# Pairing a minibinder with the terminal strand of HypA

An exposed β-strand poses two chemical problems at once. Its backbone needs hydrogen-bond partners in register, while its side chains point to opposite faces that can differ sharply in character. The target here is the bacterial hydrogenase maturation factor HypA, whose C-terminal strand lies beside a helix and alternates hydrophobic residues with polar, often acidic ones.

Target sequence: MRSSARWKRKIIMHEVSIALGMAEELMRIARDNQARKITHIKLKIGKMSGIVTDSLIFAFDAIKSDYPLLSSALISIEEVPLVFKCSQCGENFEEDNLSFSSCPECKSYSLKLVSGEEQHIENVEVEV

Starting minibinder, 64 residues: MVPIDIRPIRGGRYVIAVSRSERPDEVTEIIVPTPEDVQRTSAEIAAAAQARGDRVRRSINLHN

The predicted pose of the binder on its target:
């Protein structure tokens, strides 16, 4: 149980650190918008972000009591797929993992990352 | 209820969309050029709505 509890604790600490940083940003946004409370937060989290989304939600729930404006906020997460664009033929395609591939259309290795690294606040709803 | 929705658009500009919850498809959009204008204009709209006795909800979109 010891080793299992250790890397569960390590994963939680990563997401707690991210949640704390986002909470500080949310406080700044709330202040700039004269909010009485934050009611809803939408996050975009990419497949390649390194964030476990359920762990991030758990981390936010754990820290809410330290941020009065967040205490009743609902969190939703949009998980963003890993998408590449071929620079040769322009084909966009979704990939399942981090292994490098060629374009399924033209076999070029000249690929640009289109999405999958997101870890940001997309939208904040507040009551004024 | 007066929803005030803020979103960025091309050229570093912003849209402030104002409606009423009872008529959500009747929307007034105001384009402003800077984040400072977003703050000032949306605050003026919110204050006017509150002075009329309306509650205000703001939705802030951070990416276009």
């Amino acid at each position: 149980m010891r080793s299992s509890a250790r890397w569960k604790r390590k994963i939680i600490m990563h997401e707690v650190s991210i949640a704390l940083g986002m909470a500080e940003e949310l406080m700044r946004i709330a202040r700039d918008n004269q909010a009485r409370k934050i009611t809803h937060i939408k996050l975009k989290i990419g497949k390649m972000s390194g964030i476990v989304t359920d762990s991030l939600i758990f981390a936010f729930d754990a820290i809410k009591s330290d941020y009065p404006l967040l205490s009743s906020a609902l969190i939703s997460i949009e998980e963003v797929p890993l998408v590449f664009k071929c620079s040769q033929c322009g084909e966009n395609f979704e990939e399942d993992n981090l292994s490098f591939s060629s374009c399924p259309e033209c076999k070029s290795y000249s690929l640009k990352l289109v999405s999958g690294e997101e870890q940001h606040i997309e939208n904040v709803e507040v009551e004024v | 209820m007066v929803p005030i929705d803020i979103r960025p658009i091309r050229g570093g500009r912003y849209v402030i969309a104002v409606s009423r919850s009872e008529r959500p498809d009747e929307v007034t959009e105001i384009i402003v050029p800077t984040p400072e204008d977003v703050q000032r204009t949306s605050a003026e709209i919110a204050a006017a709505a509150q002075a009329r006795g309306d509650r205000v909800r703001r939705s802030i979109n951070l990416h276009n």

All structures are computed, and each outcome comes from a model's scoring of the interface rather than from measurement.

In the starting model, binder residues V56, R58, I60 and L62 pair backbone to backbone with target V128, V126, V124 and E122, forming an antiparallel ladder. Each candidate is made from the best design so far and compared with it.

## 1. I60Q

I60Q, in the binder's fourth strand, is inferior by the score. Isoleucine rests against target N33 and V126 while its backbone pairs with V124, and the glutamine variant cannot be placed with confidence. A polar amide probably substitutes poorly for a branched, strand-favoring hydrocarbon here.

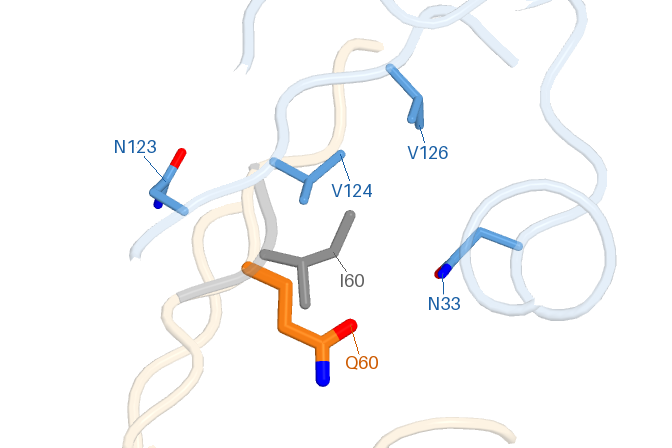
Binder mutation I60Q with target N33, N123, V124 and V126, showing the old side chain in gray, the new one in orange and target residues in blue. Only one of the repeated predictions is pictured each time, with dashes for its possible hydrogen bonds; the text goes by what most predictions agree on, which may be fewer bonds.

## 2. H63S

H63S, in the binder's tail, leaves the score about level. Histidine lies against target H120 and hydrogen-bonds to it, whereas serine only grazes target E122. The histidine contact seems to be worth little, but with no gain the starting design stays.

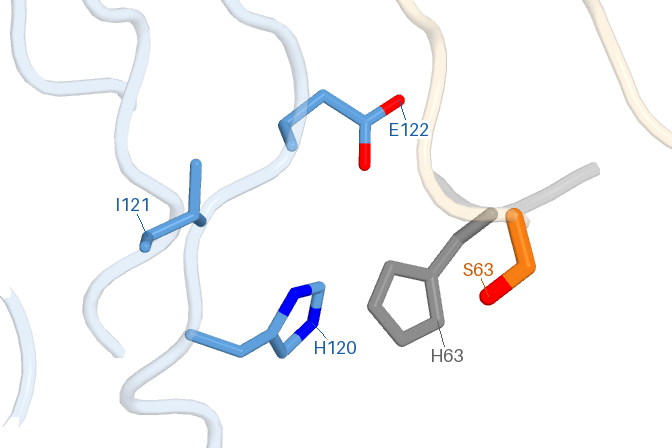
Binder mutation H63S beside target H120, I121 and E122.

## 3. Q39R

Q39R, in the binder's first helix, makes no appreciable difference and is not kept. Glutamine only just reaches target D32. Arginine could in principle pair with that carboxylate, but there is no reliable structure to support a salt bridge.

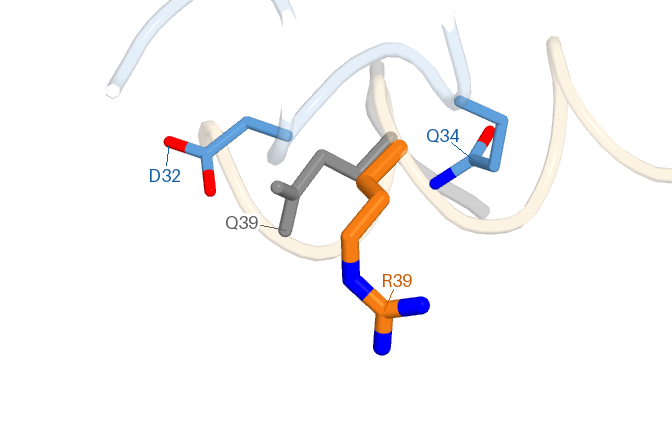
Binder mutation Q39R with target D32 and Q34.

## 4. Q39Y

At the same position, Q39Y gives an inferior candidate by the score. Its geometry is uncertain, and glutamine's marginal contact with target D32 does not explain why tyrosine costs something when arginine does not.

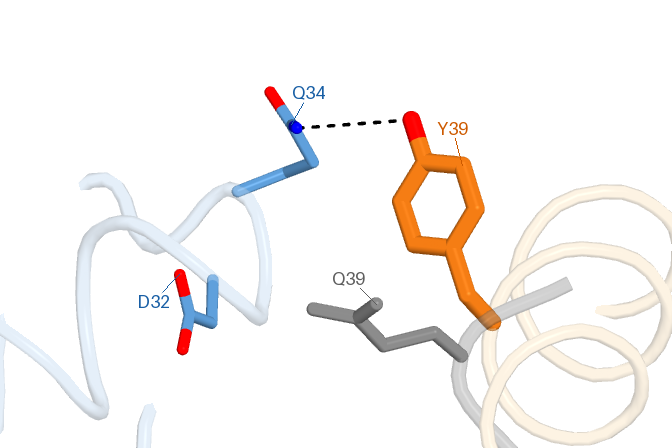
Binder mutation Q39Y with target D32 and Q34.

## 5. V56M

The score ranks V56M, in the fourth strand, as inferior. Valine pairs with the backbone of target V128 and nestles against that residue. Methionine yields no dependable model, but a longer, flexible side chain may support this end of the ladder less well than a compact β-branched one.

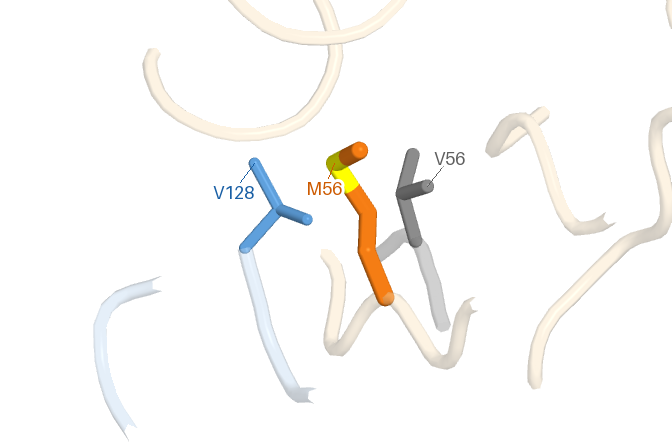
Binder mutation V56M next to target V128.

## 6. Q50Y+V56R

Together, Q50Y+V56R are inferior by the score. Both original residues hold target V128: Q50 hydrogen-bonds to its backbone from the binder's first helix, and V56 pairs with it. Neither replacement is confidently positioned. The hold on the target's terminus may suffer, though the cost cannot be assigned to either mutation.

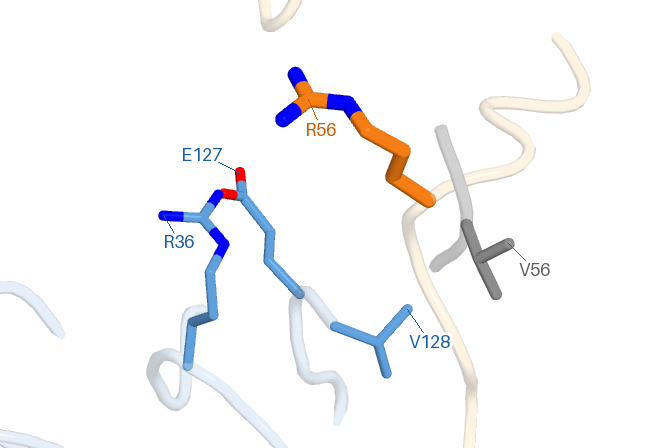
Binder mutation V56R with target R36, E127 and V128.

## 7. R55K

With R55K, in the loop before the fourth strand, the score is essentially unchanged. Arginine sits near the like charge of target R36, while lysine makes no lasting target contact. Easing that apparent repulsion brings no evident benefit, so R55 remains.

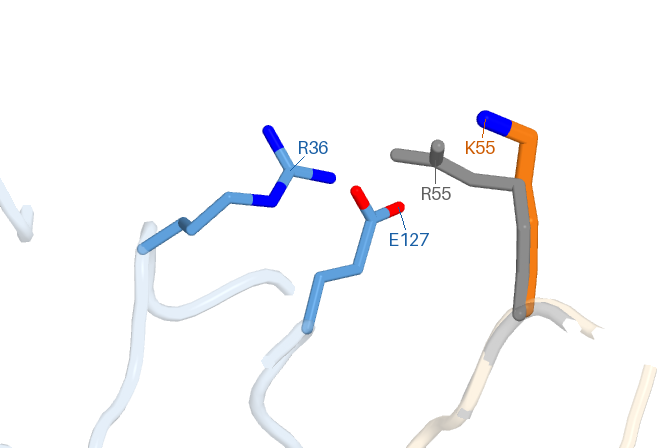
Binder mutation R55K with target R36 and E127.

## 8. I6V

I6V, in the binder's first strand, scores on a par with the start and is set aside. The shorter side chain gives up a glancing contact with target N33. Binder R58 also loses hydrogen bonds to target Q34 and the N33 backbone, which suggests that those bonds contribute little.

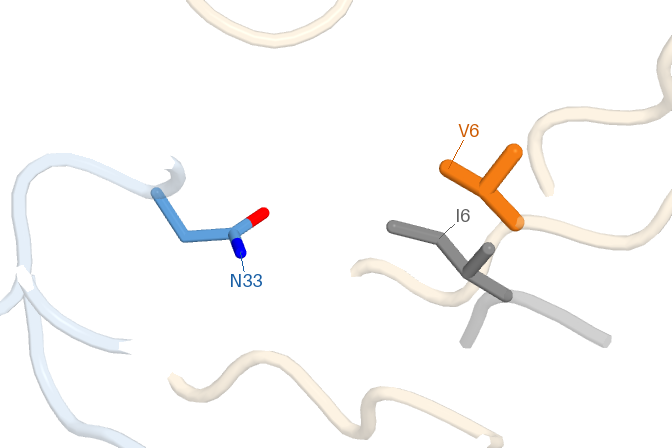
Binder mutation I6V near target N33.

## 9. P3F+L62F

P3F+L62F is superior by the score and becomes the best design so far. Position 3, in the first strand, has no persistent target contact before or after. At position 62, just past the fourth strand, phenylalanine keeps leucine's backbone pairing and its packing against target I29, I121 and E122, and also reaches V124. Elsewhere, binder R57 gains a salt bridge to target E127.

The ring plausibly fills the hydrophobic patch between the target's helix and strand more completely. Neither mutation is tested alone, however, so the credit stays with the pair.

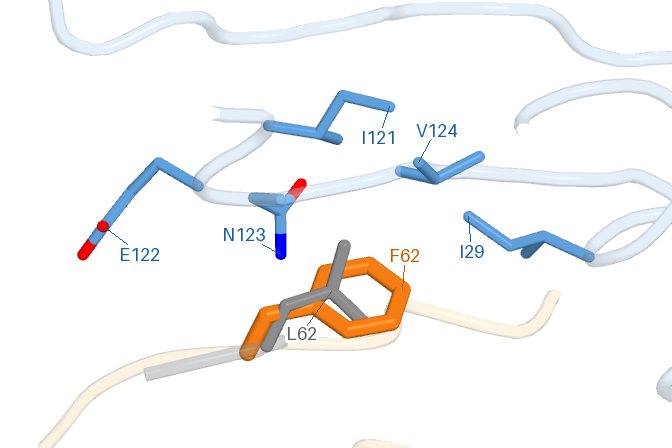
Binder mutation L62F among target I29, I121, E122, N123 and V124.

## 10. N61L

N61L, in the fourth strand, proves inferior by the score. Asparagine hydrogen-bonds to target N123, which a leucine side chain cannot do. That loss is a reasonable explanation, although the mutant complex is too uncertain to confirm it.

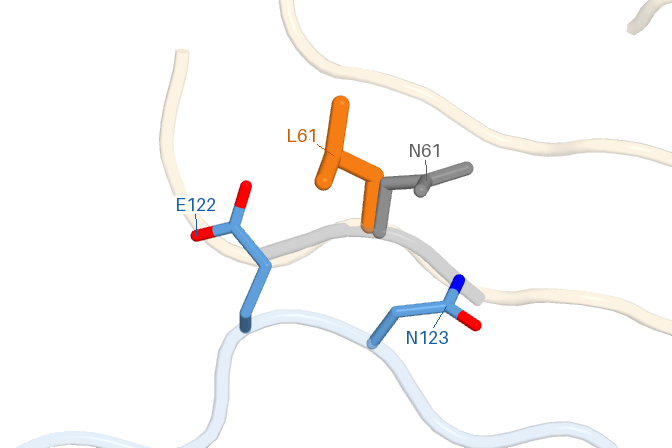
Binder mutation N61L with target E122 and N123.

## 11. S59L+H63S

S59L+H63S roughly ties with the best design so far and is not carried forward. In the fourth strand, position 59 trades a hydrogen bond to target N123 for packing against N123 and E125. In the tail, S63 bonds to target E122 in place of H120.

The neighbors adjust too. Among other changes, binder R57 gains a salt bridge to target E125, while binder I60 loses a backbone hydrogen bond to target N123. The tie could reflect two neutral mutations or effects that cancel.

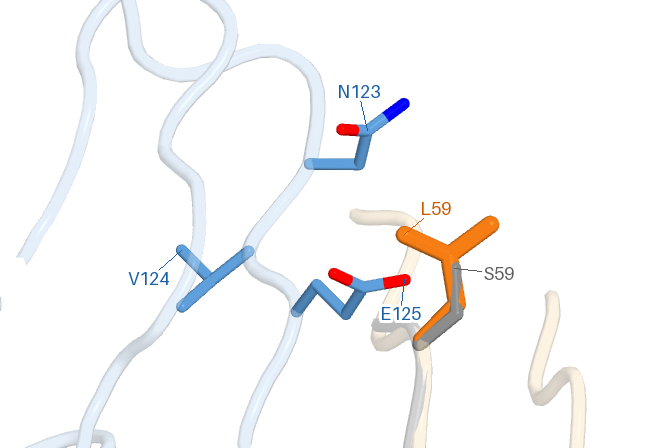
Binder mutation S59L with target N123, V124 and E125.

## 12. F62K

By the score, F62K is inferior. Phenylalanine covers target I29, I121 and V124, and no trustworthy arrangement emerges for lysine. Burying a charge against these hydrocarbons would be expected to cost hydration while also sacrificing the ring's packing.

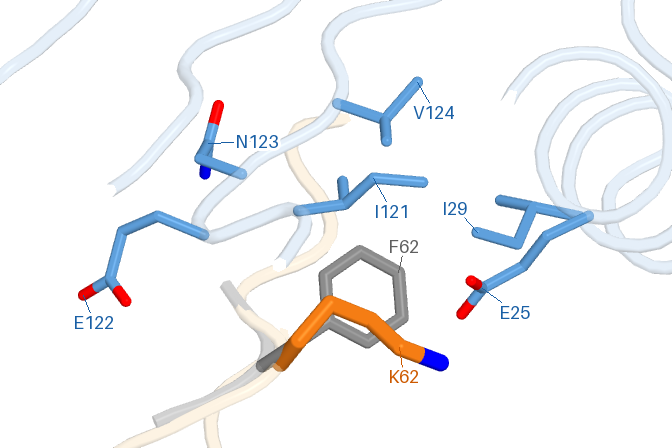
Binder mutation F62K with target E25, I29, I121, E122, N123 and V124.

## 13. S59H

The S59H candidate comes out inferior by the score. Serine hydrogen-bonds to target N123, and histidine's placement is unresolved. Since leucine is accommodated here in candidate 11, size alone is an unlikely cause, and the rigid, polar ring may simply fit poorly.

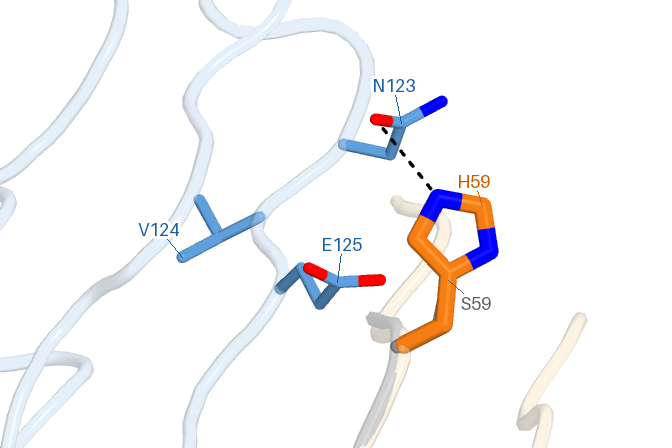
Binder mutation S59H with target N123, V124 and E125.

## 14. R57K

R57K, in the fourth strand, is neutral by the score. Arginine's salt bridge to target E127 gives way to simple packing against the same residue. That particular bridge appears dispensable, at least while a long, positive side chain remains. R57 is retained.

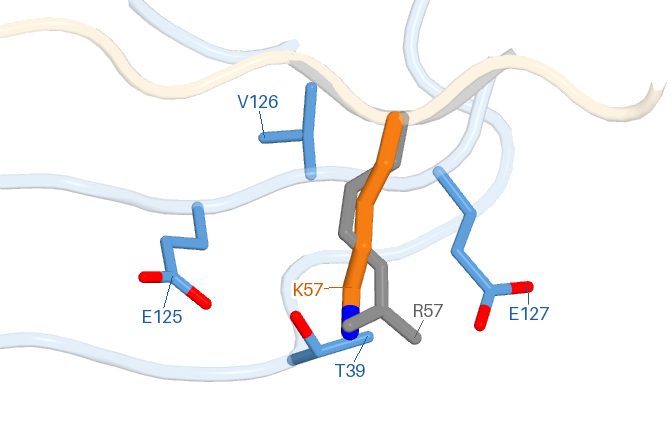
Binder mutation R57K with target T39, E125, V126 and E127.

## 15. R58I

R58I, one step along the strand, is far superior by the score and becomes the best design so far. Arginine hydrogen-bonds to target N33 and Q34 and lies against N33, V126 and V128. Isoleucine drops the N33 and Q34 contacts but keeps both valines and the backbone pairing with V126. Binder R57 gains a salt bridge to target E125, while binder V56 and I60 lose some packing.

The contacts alone do not account for so large a gain. A likely contribution is that isoleucine favors strand geometry and meets the valines without having to immobilize a long, charged side chain.

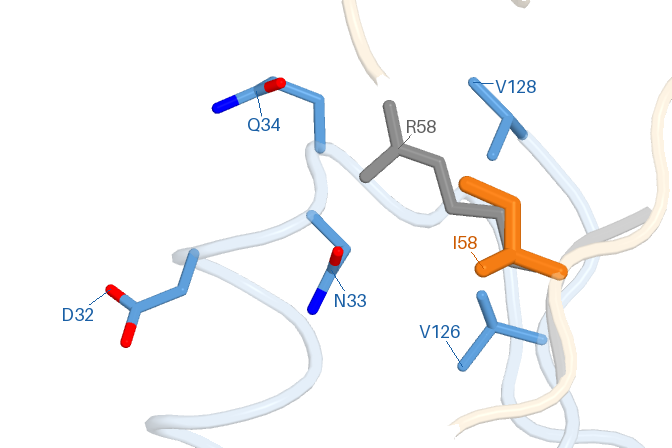
Binder mutation R58I with target D32, N33, Q34, V126 and V128.

## 16. H63F

The score hardly moves with H63F, and the mutation is not kept. Either ring leans on target H120. Added packing of binder V56 against target V128, and of binder R57 against target E127, brings no clear advantage.

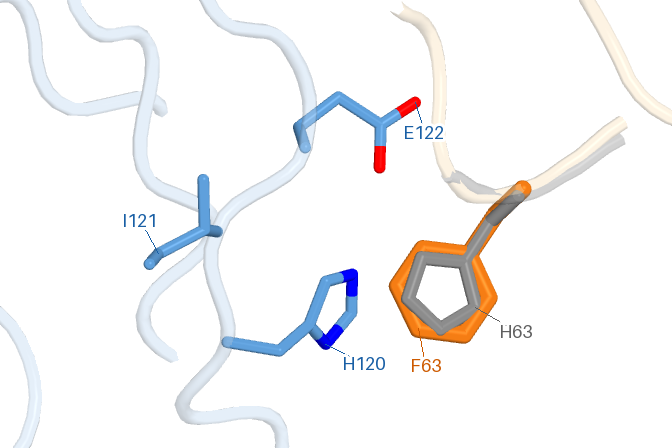
Binder mutation H63F beside target H120, I121 and E122.

## 17. V56K+N61G

V56K+N61G is far inferior by the score. Lysine preserves the backbone pairing with target V128, but glycine loses the hydrogen bond to target N123 and merely brushes it and E122. Despite a few new contacts elsewhere, the binder also loses the bond from Q50 to target V128, a salt bridge from R55 to target E127, and the packing of I58 against target V126.

Removing a β-branched residue at one end and adding flexible glycine at the other may loosen the whole strand, but the two effects cannot be separated.

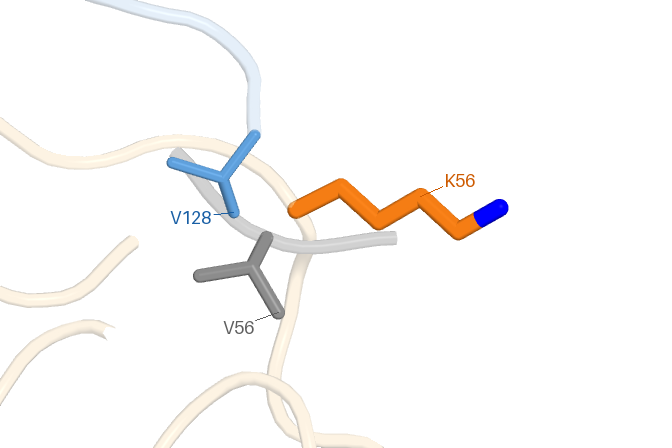
Binder mutation V56K next to target V128.

## 18. S59L

On its own, S59L is superior by the score and joins the best design so far. Leucine again replaces the hydrogen bond to target N123 with packing against N123 and E125. Binder N61 and F62 also settle against N123, although binder I60 loses its backbone bond to it.

Polar residues have carbon stems, and leucine probably benefits from covering them. Candidate 11 included H63S and lacked R58I, so either difference could explain its tie.

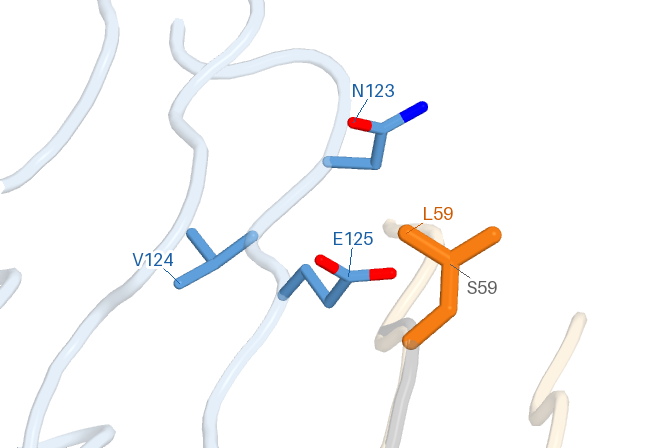
Binder mutation S59L with target N123, V124 and E125.

## 19. H63L

H63L scores about the same and is not adopted. Leucine has no stable target contact, and binder N64 takes over the hydrogen bonding and packing with target H120. The tail appears able to rearrange at little cost.

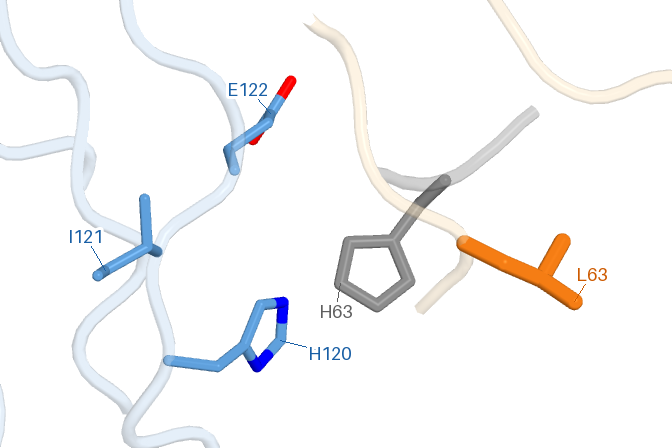
Binder mutation H63L beside target H120, I121 and E122.

## What HypA wants from a binder

The best design overall is candidate 18, which carries P3F+R58I+S59L+L62F. It is far superior to the start by the score, and its interface is predicted with confidence.

Final sequence: MVFIDIRPIRGGRYVIAVSRSERPDEVTEIIVPTPEDVQRTSAEIAAAAQARGDRVRILINFHN

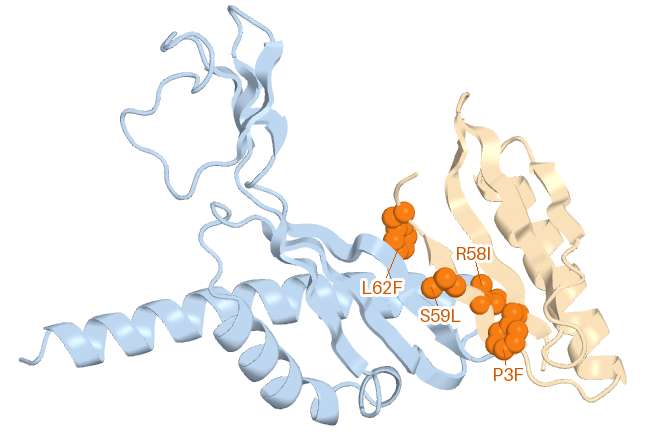
The whole final complex, with the target in pale blue, the binder in pale orange and side chains that differ from the start as orange spheres.

The predictions favor a binder strand whose positions 56, 58, 60 and 62 pair with target V128, V126, V124 and E122. The preferred side chains are β-branched and hydrophobic at the first three: valine at 56 and isoleucine at 58 and 60. Position 62 suits a large hydrophobic group against target I29, I121 and V124, although phenylalanine's advantage is seen only together with P3F.

On the strand's other face, the predictions favor leucine at 59 across target N123 and E125, and asparagine at 61 to hydrogen-bond with N123. Arginine or lysine serves at 57, beside the target's glutamates. Binder position 63 tolerates varied side chains, none with a clear benefit.

The changes to avoid, by these predictions, are glutamine at 60, lysine at 62, histidine at 59, tyrosine at 39, long flexible side chains at 56 and loss of the amide at 61. At both 58 and 59, predicted binding improves when a hydrogen-bonding side chain gives way to a well-fitting hydrocarbon and the backbone ladder stays intact.